How can a small helical protein grip a surface where greasy side chains lie among charged groups and exposed backbone? It has to cover the nonpolar patches while giving a partner to any polar group that it cuts off from water. That is the problem posed by the DYT1-like transcription factor of Syzygium oleosum, whose site is assembled from helices, strands and loops.

The target sequence, which may be one domain of the protein, is: MQIPKNLLIIFVQTYMSIDSDPANFLVLFCLCQMNLATILDDAESYIVELQKNVKALSDQLLETEALCEDRPKALVDEIDAAQDMEANGIKPDVQVTSIDEHKLWIKIVIPKRRSRFTKLLETLSICGFELTDPSVTAFKGAMLISSCMEGASGEMLKASRTKDLLQEIIKGI

The starting design is a 68-residue minibinder with two helices joined by a loop: MAEEIAELYREIAELEEILTGARIALAALAVSDDPDIRSVLISFLSRIENMIERIQRRIRRMRRRARR

Structure prediction before any mutation:
């Protein structure tokens, strides 16, 4: 645990449970867990790592532009993503598997349509899930999104609850 | 100081959410030539750069105040 997300969640839970001066209590709780110098050093190291990740994403984006080719417009390609899926026995779906106490593996299948993916992406950003090493593939009119997912709480991630949540999200896009 | 620590954690969490979205959008560009996805990815990358600068400034301010 390099980012103290668990400390943040514990802090929120503690703050809501105690009706005292929250600033003083929060400082005491944080100091019991970590000192300030360690907190700042860990945060700076993590930000440097994130900067490397951002640069890698930017470089990969530039690679996609350099290899871009003219193609028929996507309007025709949208004619029947859902029909193509149905013809091949593929349905929108969510699979969630527990890897360990803090990690889940998720797979999401949605139709390959313009608004569906961006809506899913926007909704996932709101839910605060920490997805690592995501993969997106296309198959017979579907987009398949898979990723490892980590929980932010000190509580175990529950595969069944996460699956139910993701299923509701897919229904609403 | 406690409020600054809480805000630091909140800013980092927000950054991670946008970075996750950027990773997914980039992966989607390999299988979809959708300009909306590219536009979202560019916007996310720009936001992340701004957030990183803001967080780094906060860390520097907190370190200066901790020195005696």

All the structures and effects on binding described here are computed rather than measured, so they may be mistaken. Each new design is made from the best design so far and compared with it.

What does E17S, in the binder's first helix, do? It scores above the starting design and is carried forward. The glutamate only rests against target Gly128, whereas the serine hydrogen-bonds to the backbone of target Leu124, Ser125 and Gly128, where a helix runs into a loop. Binder Thr20 also gains a hydrogen bond, to the backbone of target Phe129. Helix ends often leave backbone groups unpaired, and a short hydroxyl side chain is probably well placed to satisfy them.

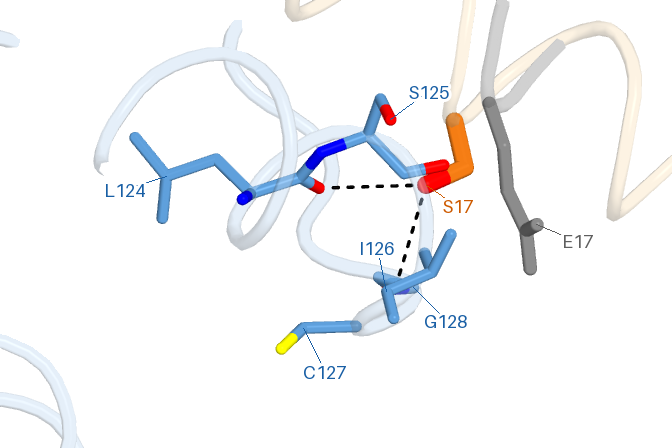
E17S is shown with the old side chain in gray, the new one in orange and target residues Leu124 to Gly128 in blue. In every panel, a dashed line is a polar contact in that particular model; some don't hold up in repeat predictions, and the text doesn't count them.

How does Y9M+I48K, with one substitution in each helix, fare? The pair is predicted to be very harmful and is dropped. Beforehand, binder Tyr9 just grazes target Ile39, and binder Ile48 lies against target Val54. Afterwards the binder cannot be placed reliably, so there are no new contacts to read. Putting a charged lysine against a valine is a plausible cause, but its effect cannot be separated from that of the methionine.

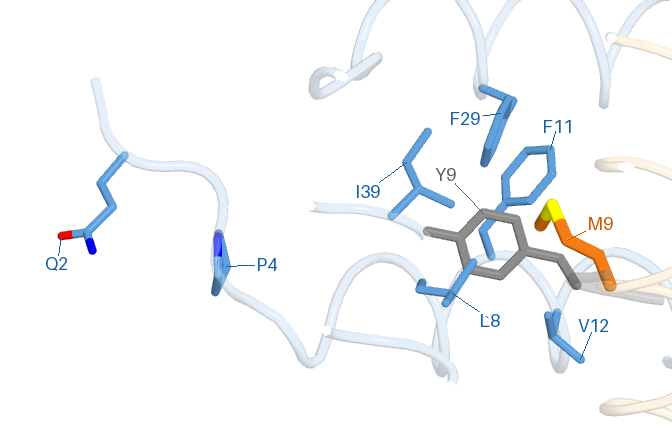
Y9M is shown with target residues including Pro4, Leu8, Phe11 and Ile39.

What happens with I24Q+A28S, both in the first helix? This design scores far below the best so far. Binder Ile24 normally sits among target Leu121, Leu131 and Pro134, and binder Ala28 meets target Phe117 and Val136. With the substitutions the binder shifts, leaving the glutamine and serine only brushing target Ser135 and Thr137, respectively. This nonpolar patch probably offers polar side chains little in return for the water they give up, though either substitution could be mainly responsible.

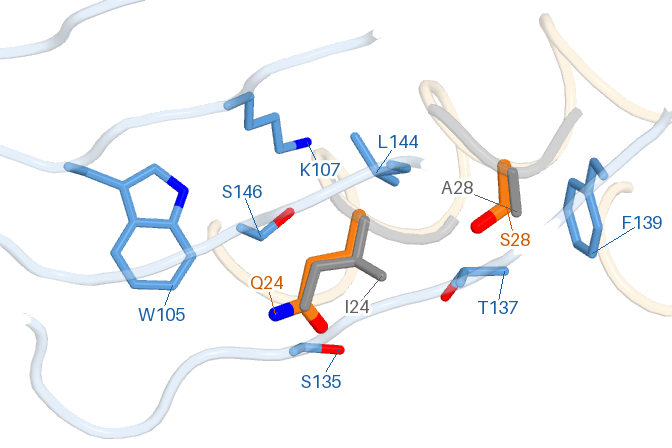
I24Q+A28S is shown with the old binder laid onto the new pose, near target Ser135, Thr137 and Phe139.

Does A6R+L45H help or hurt? It is predicted to be very harmful. Binder Ala6, in the first helix, has no lasting contact with the target, while Leu45, in the second, packs against target Leu57 and Ser58. No dependable arrangement of the new complex emerges. Suspicion falls on the histidine, a polar ring replacing an interface leucine, but the arginine is not ruled out.

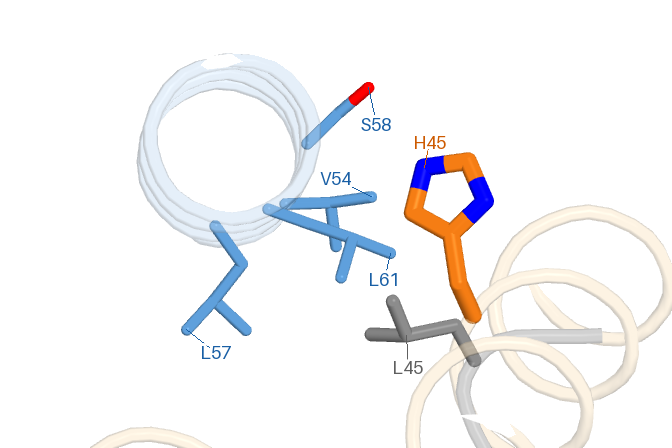
L45H is shown beside target Val54, Leu57, Ser58 and Leu61.

What about S32L, in the loop between the binder's helices? It is predicted to be helpful and joins E17S in the best design so far. The serine hardly reaches target Lys112, whereas the leucine packs against Lys112, Ala138 and Met143. Next door, binder Asp33 gains backbone hydrogen bonds with target Pro72 and Ala74. The likely benefit is that a larger nonpolar side chain covers surface the serine leaves open; even lysine offers a hydrocarbon stem to lean on.

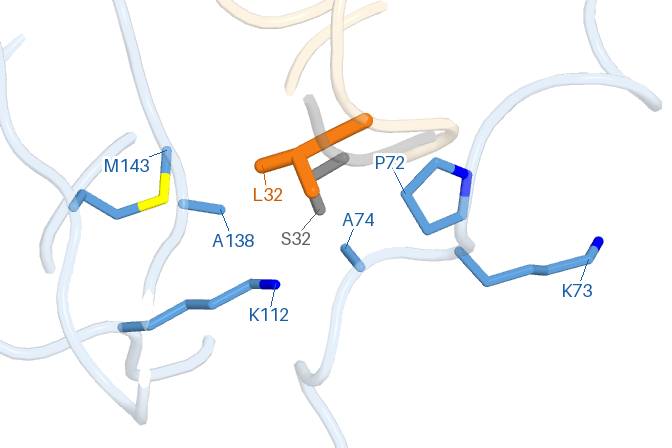
S32L is shown with target Lys112, Ala138, Met143 and Pro72 to Ala74.

Where does I5Y+E16R, both in the first helix, land? It scores about level with the best design so far and is not kept. Tyr5 retains the isoleucine's contact with target Leu36 and adds Phe11. Arg16 hydrogen-bonds to target Tyr46, as the glutamate does, and adds a salt bridge to target Glu130. Binder Met1, meanwhile, loses its contact with Leu36. The gains may be small or offset, since a salt bridge has to compete with water.

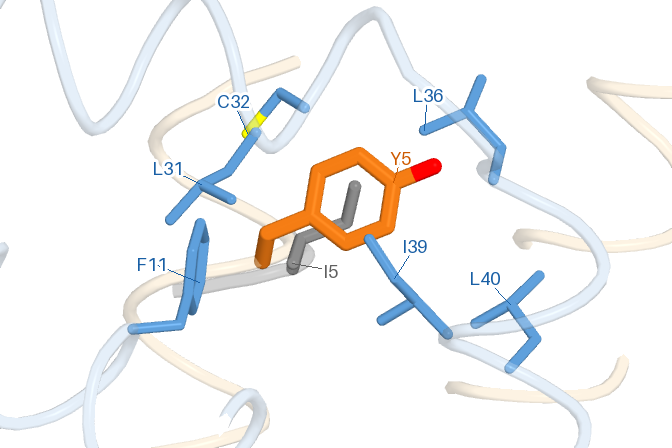
I5Y is shown among target residues including Phe11, Leu36, Ile39 and Leu40.

What is the effect of M1F+S17V? The design scores far below the best so far. At the binder's tip, phenylalanine touches target Leu36 just as methionine does. At position 17, valine rests against target Ser125 and Gly128 but cannot make the serine's hydrogen bonds to the backbone from Leu124 to Gly128. Binder Thr20 also loses its bond to target Phe129. The missing hydroxyl is the likelier explanation, although neither substitution is tested alone.

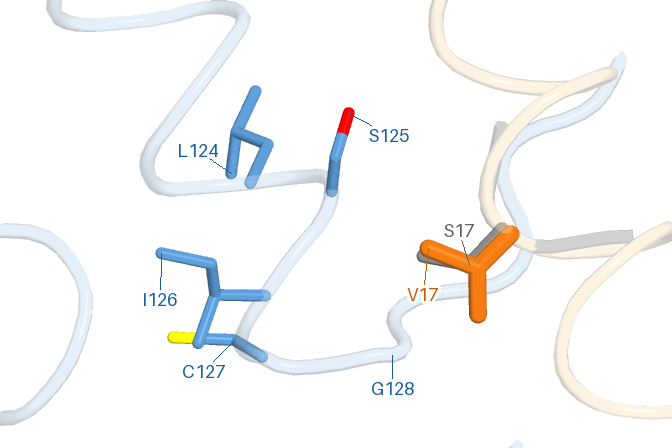
S17V is shown against the target stretch from Leu124 to Gly128.

How does the second helix take F44M? The substitution is predicted to be harmful. Binder Phe44 spreads across target Leu121, Glu122 and Ser125, while methionine only skims Ser125. Binder Ala25 loses its contact with Leu121 too. Both side chains are nonpolar, so the difference is probably one of shape: a broad, rigid ring covers this face of the target helix better than a thin, flexible chain.

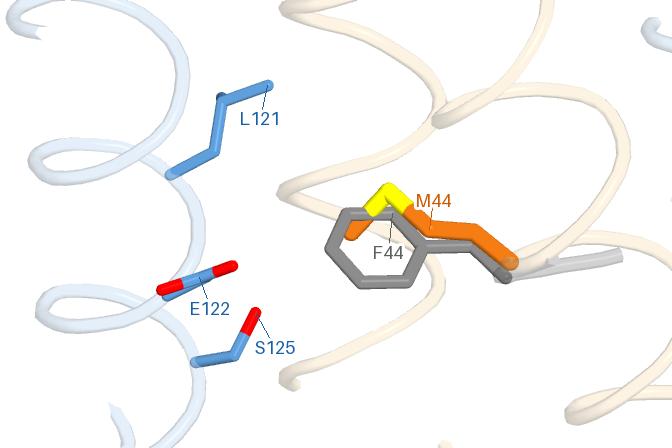
F44M is shown with target Leu121, Glu122 and Ser125.

What does Y9L do in the first helix? It is predicted to be harmless, but it brings no gain and the tyrosine stays. In the best design so far, binder Tyr9 lies against target Ile3 and Ile39; the leucine finds target Phe11 instead. One nonpolar contact seems able to stand in for another here, which suggests that neither the ring nor its hydroxyl is essential.

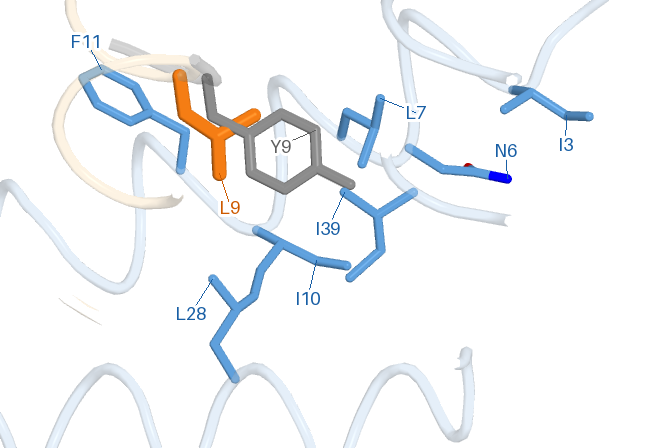
Y9L is shown with target residues including Ile3, Phe11 and Ile39.

And A22I, farther along the same helix? It scores far below the best design so far. The alanine makes only glancing contact with target Leu57, and the isoleucine packs against it. However, binder Arg23 loses Leu57, binder Ala25 loses target Leu121, and binder Ser17 loses its hydrogen bond to target Leu124. The branched side chain may be wedging the helix out of position, gaining a contact at its neighbors' expense.

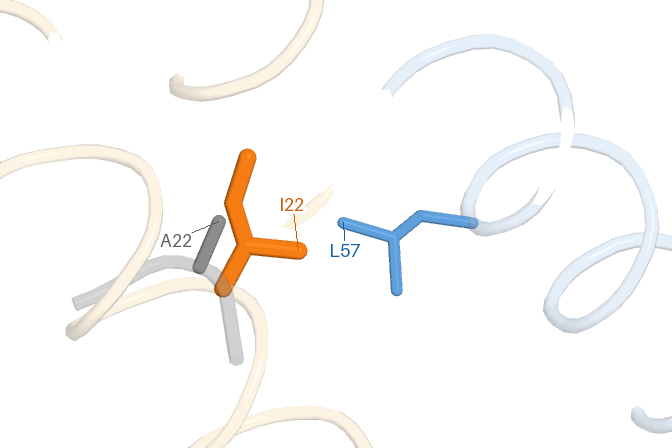
A22I is shown next to target Leu57.

What comes of I5F+A28I, near opposite ends of the first helix? The pair scores above the best design so far, and both substitutions are carried forward. Where binder Ile5 touches only target Leu36, Phe5 reaches Leu8, Phe11, Leu36, Ile39 and Leu40. Binder Ile28 keeps the alanine's contact with target Phe117 and exchanges Val136 for Met143. Fuller packing in these nonpolar patches probably outweighs the loss of some hydrogen bonds from binder Ser17, but the credit cannot be assigned to either substitution.

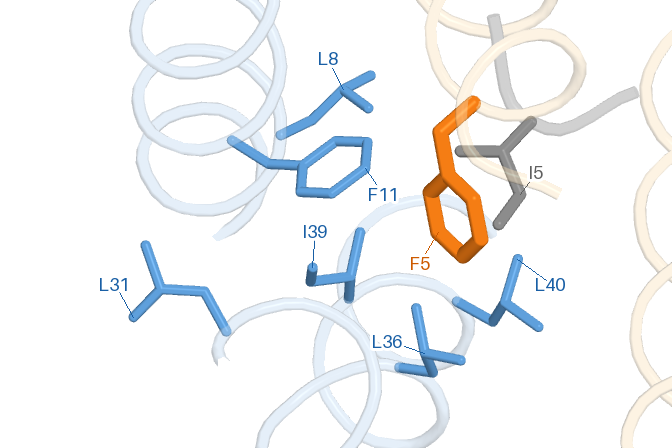
I5F is shown among target residues including Leu8, Phe11, Leu36, Ile39 and Leu40.

Does A13R, in the first helix, change the picture? It is predicted to be neutral and is not adopted. The alanine scarcely meets target Ser153, while the arginine lies against target Ala152 and hydrogen-bonds to the backbone of Gly128. Binder Ser17 also recovers hydrogen bonds to the target backbone. These added contacts do not explain the lack of improvement, though holding a long, flexible side chain still may carry a cost.

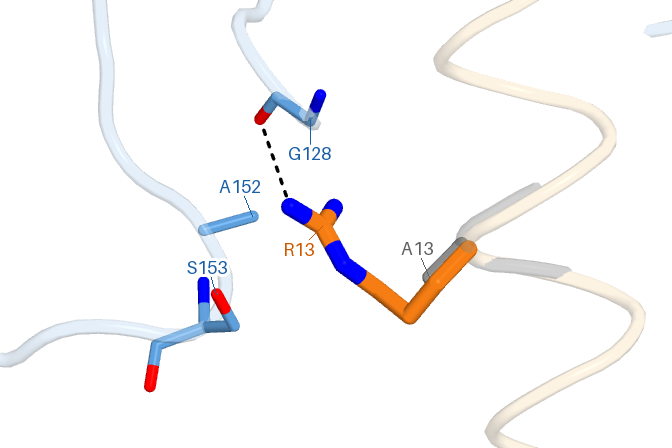
A13R is shown with target Gly128, Ala152 and Ser153.

How about T20R, two turns farther on? This one is predicted to be very harmful. Binder Thr20 hydrogen-bonds to the backbone of target Phe129 and Leu131 while packing against Leu131. The arginine bonds to the backbone of target Ser125 and Phe129 and lies along Gly128 to Glu130, but it gives up Leu131, and binder Ser17 loses its bond to Gly128. Threonine's compact pairing of hydroxyl and methyl probably fits this loop in a way that a long, charged chain cannot.

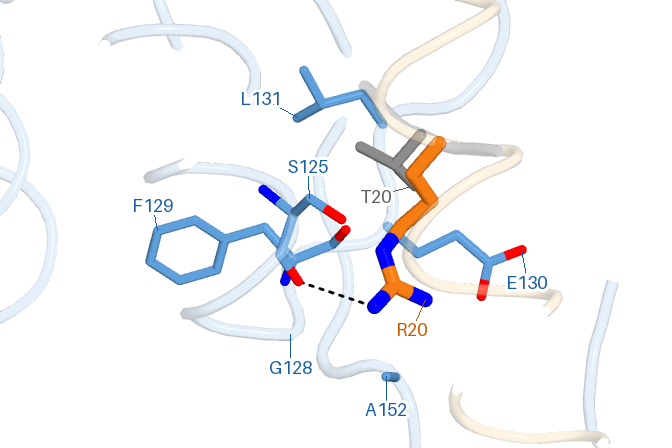
T20R is shown with target Ser125, Gly128 to Leu131, and Ala152.

What follows from V31L, at the end of the first helix? The design scores far below the best so far. Leucine keeps the valine's backbone hydrogen bond to target Lys112 and its packing against Val136 and Met143, and it adds Thr137 and Ala138. The local contacts therefore do not account for the result. Farther away, binder Ser17 and Thr20 lose hydrogen bonds to target Gly128 and Phe129, so the extra bulk may alter how the whole helix sits.

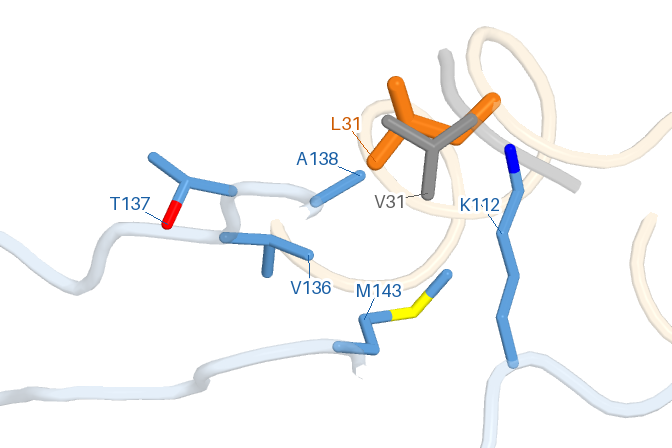
V31L is shown with target Lys112, Val136, Thr137, Ala138 and Met143.

How does I59K, late in the second helix, turn out? The prediction is that it is very harmful. Binder Ile59 packs against target Leu40, Ala43 and Glu44. The lysine forms a salt bridge with Glu44 but abandons the two nonpolar residues, and binder Arg63 loses its own bridge to Glu44. The design appears to give up hydrophobic packing merely to hand the same charge a different partner.

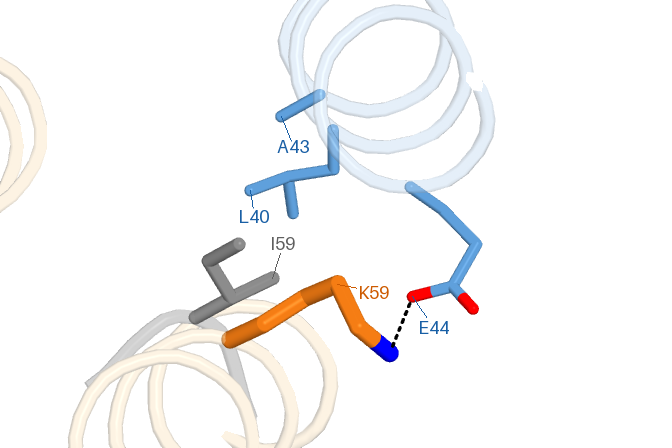
I59K is shown beside target Leu40, Ala43 and Glu44.

What does V31A+I52L, one substitution per helix, bring? It scores far below the best design so far. Binder Ala31 lacks the valine's packing against target Val136 and Met143 and its backbone bond to Lys112, retaining only faint contacts. Binder Leu52 meets target Ile47 and Gln51, just as the isoleucine does. The contacts point to position 31, where alanine may be too small, but the changed shape at position 52 could also contribute.

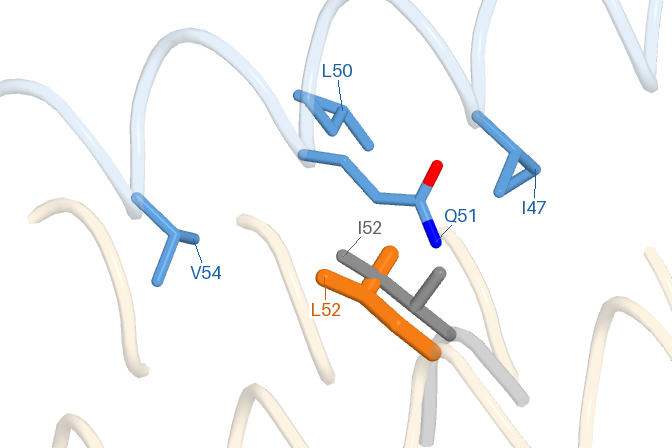
I52L is shown with target Ile47, Leu50, Gln51 and Val54.

What is the result of E3V, near the start of the first helix? It is predicted to be harmless, with no gain, and is left out. The glutamate only brushes target Tyr15, and the valine has no persistent target contact. Although binder Gln56 gains a hydrogen bond to target Gln51, position 3 itself probably lies too far toward the edge of the interface to matter much.

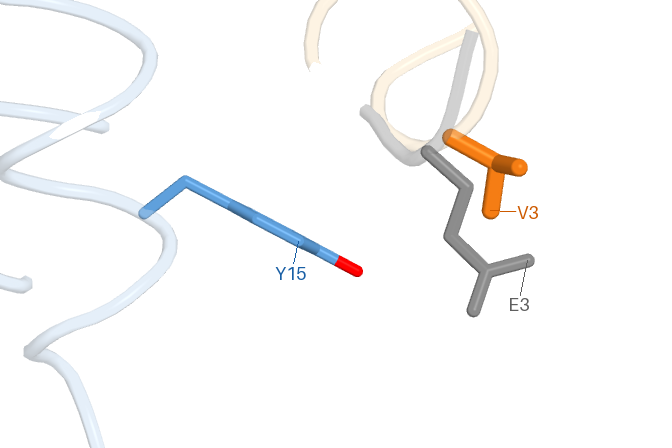
E3V is shown near target Tyr15.

The best design overall carries I5F+E17S+A28I+S32L, scores far above the start and has a confidently predicted interface. Its sequence is: MAEEFAELYREIAELESILTGARIALAILAVLDDPDIRSVLISFLSRIENMIERIQRRIRRMRRRARR

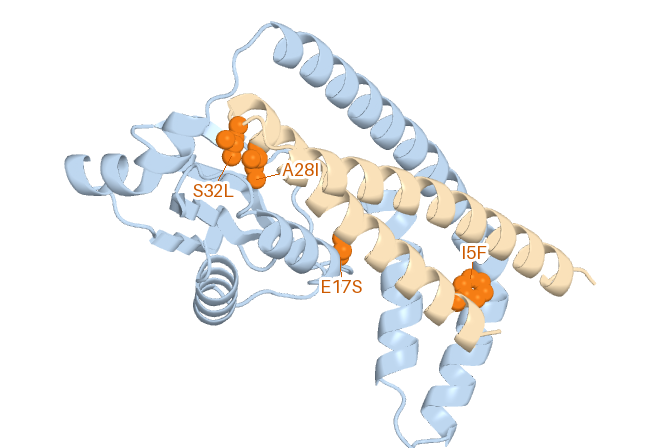
The whole final complex is shown with the target in pale blue, the binder in pale orange and the side chains that differ from the start as orange spheres.

What, then, does this target want from a binder? The predictions favor small hydroxyl side chains at binder positions 17 and 20, where serine and threonine bond to the target backbone between Leu124 and Leu131. On either side of this polar center they favor nonpolar packing. Binder Leu32 covers the region around target Lys112, while binder Phe5 and Ile28, supported only as a pair, fill the patches around target Leu36 and Phe117. In the binder's second helix, the ring of Phe44 suits the surface around target Leu121, and Ile59 suits target Leu40 and Ala43. Binder Ile24, Leu45 and Ile48 also seem best kept nonpolar, though that evidence comes from paired substitutions. Positions 3, 9 and 13 each tolerate at least one alternative.

The predictions disfavor extra bulk in place of binder Ala22 or Val31, a long charged side chain at position 20, and trading nonpolar packing for a salt bridge at position 59. Shrinking Val31 may be costly too. A new contact appears worth having only when it outweighs what it disturbs along the rest of the interface.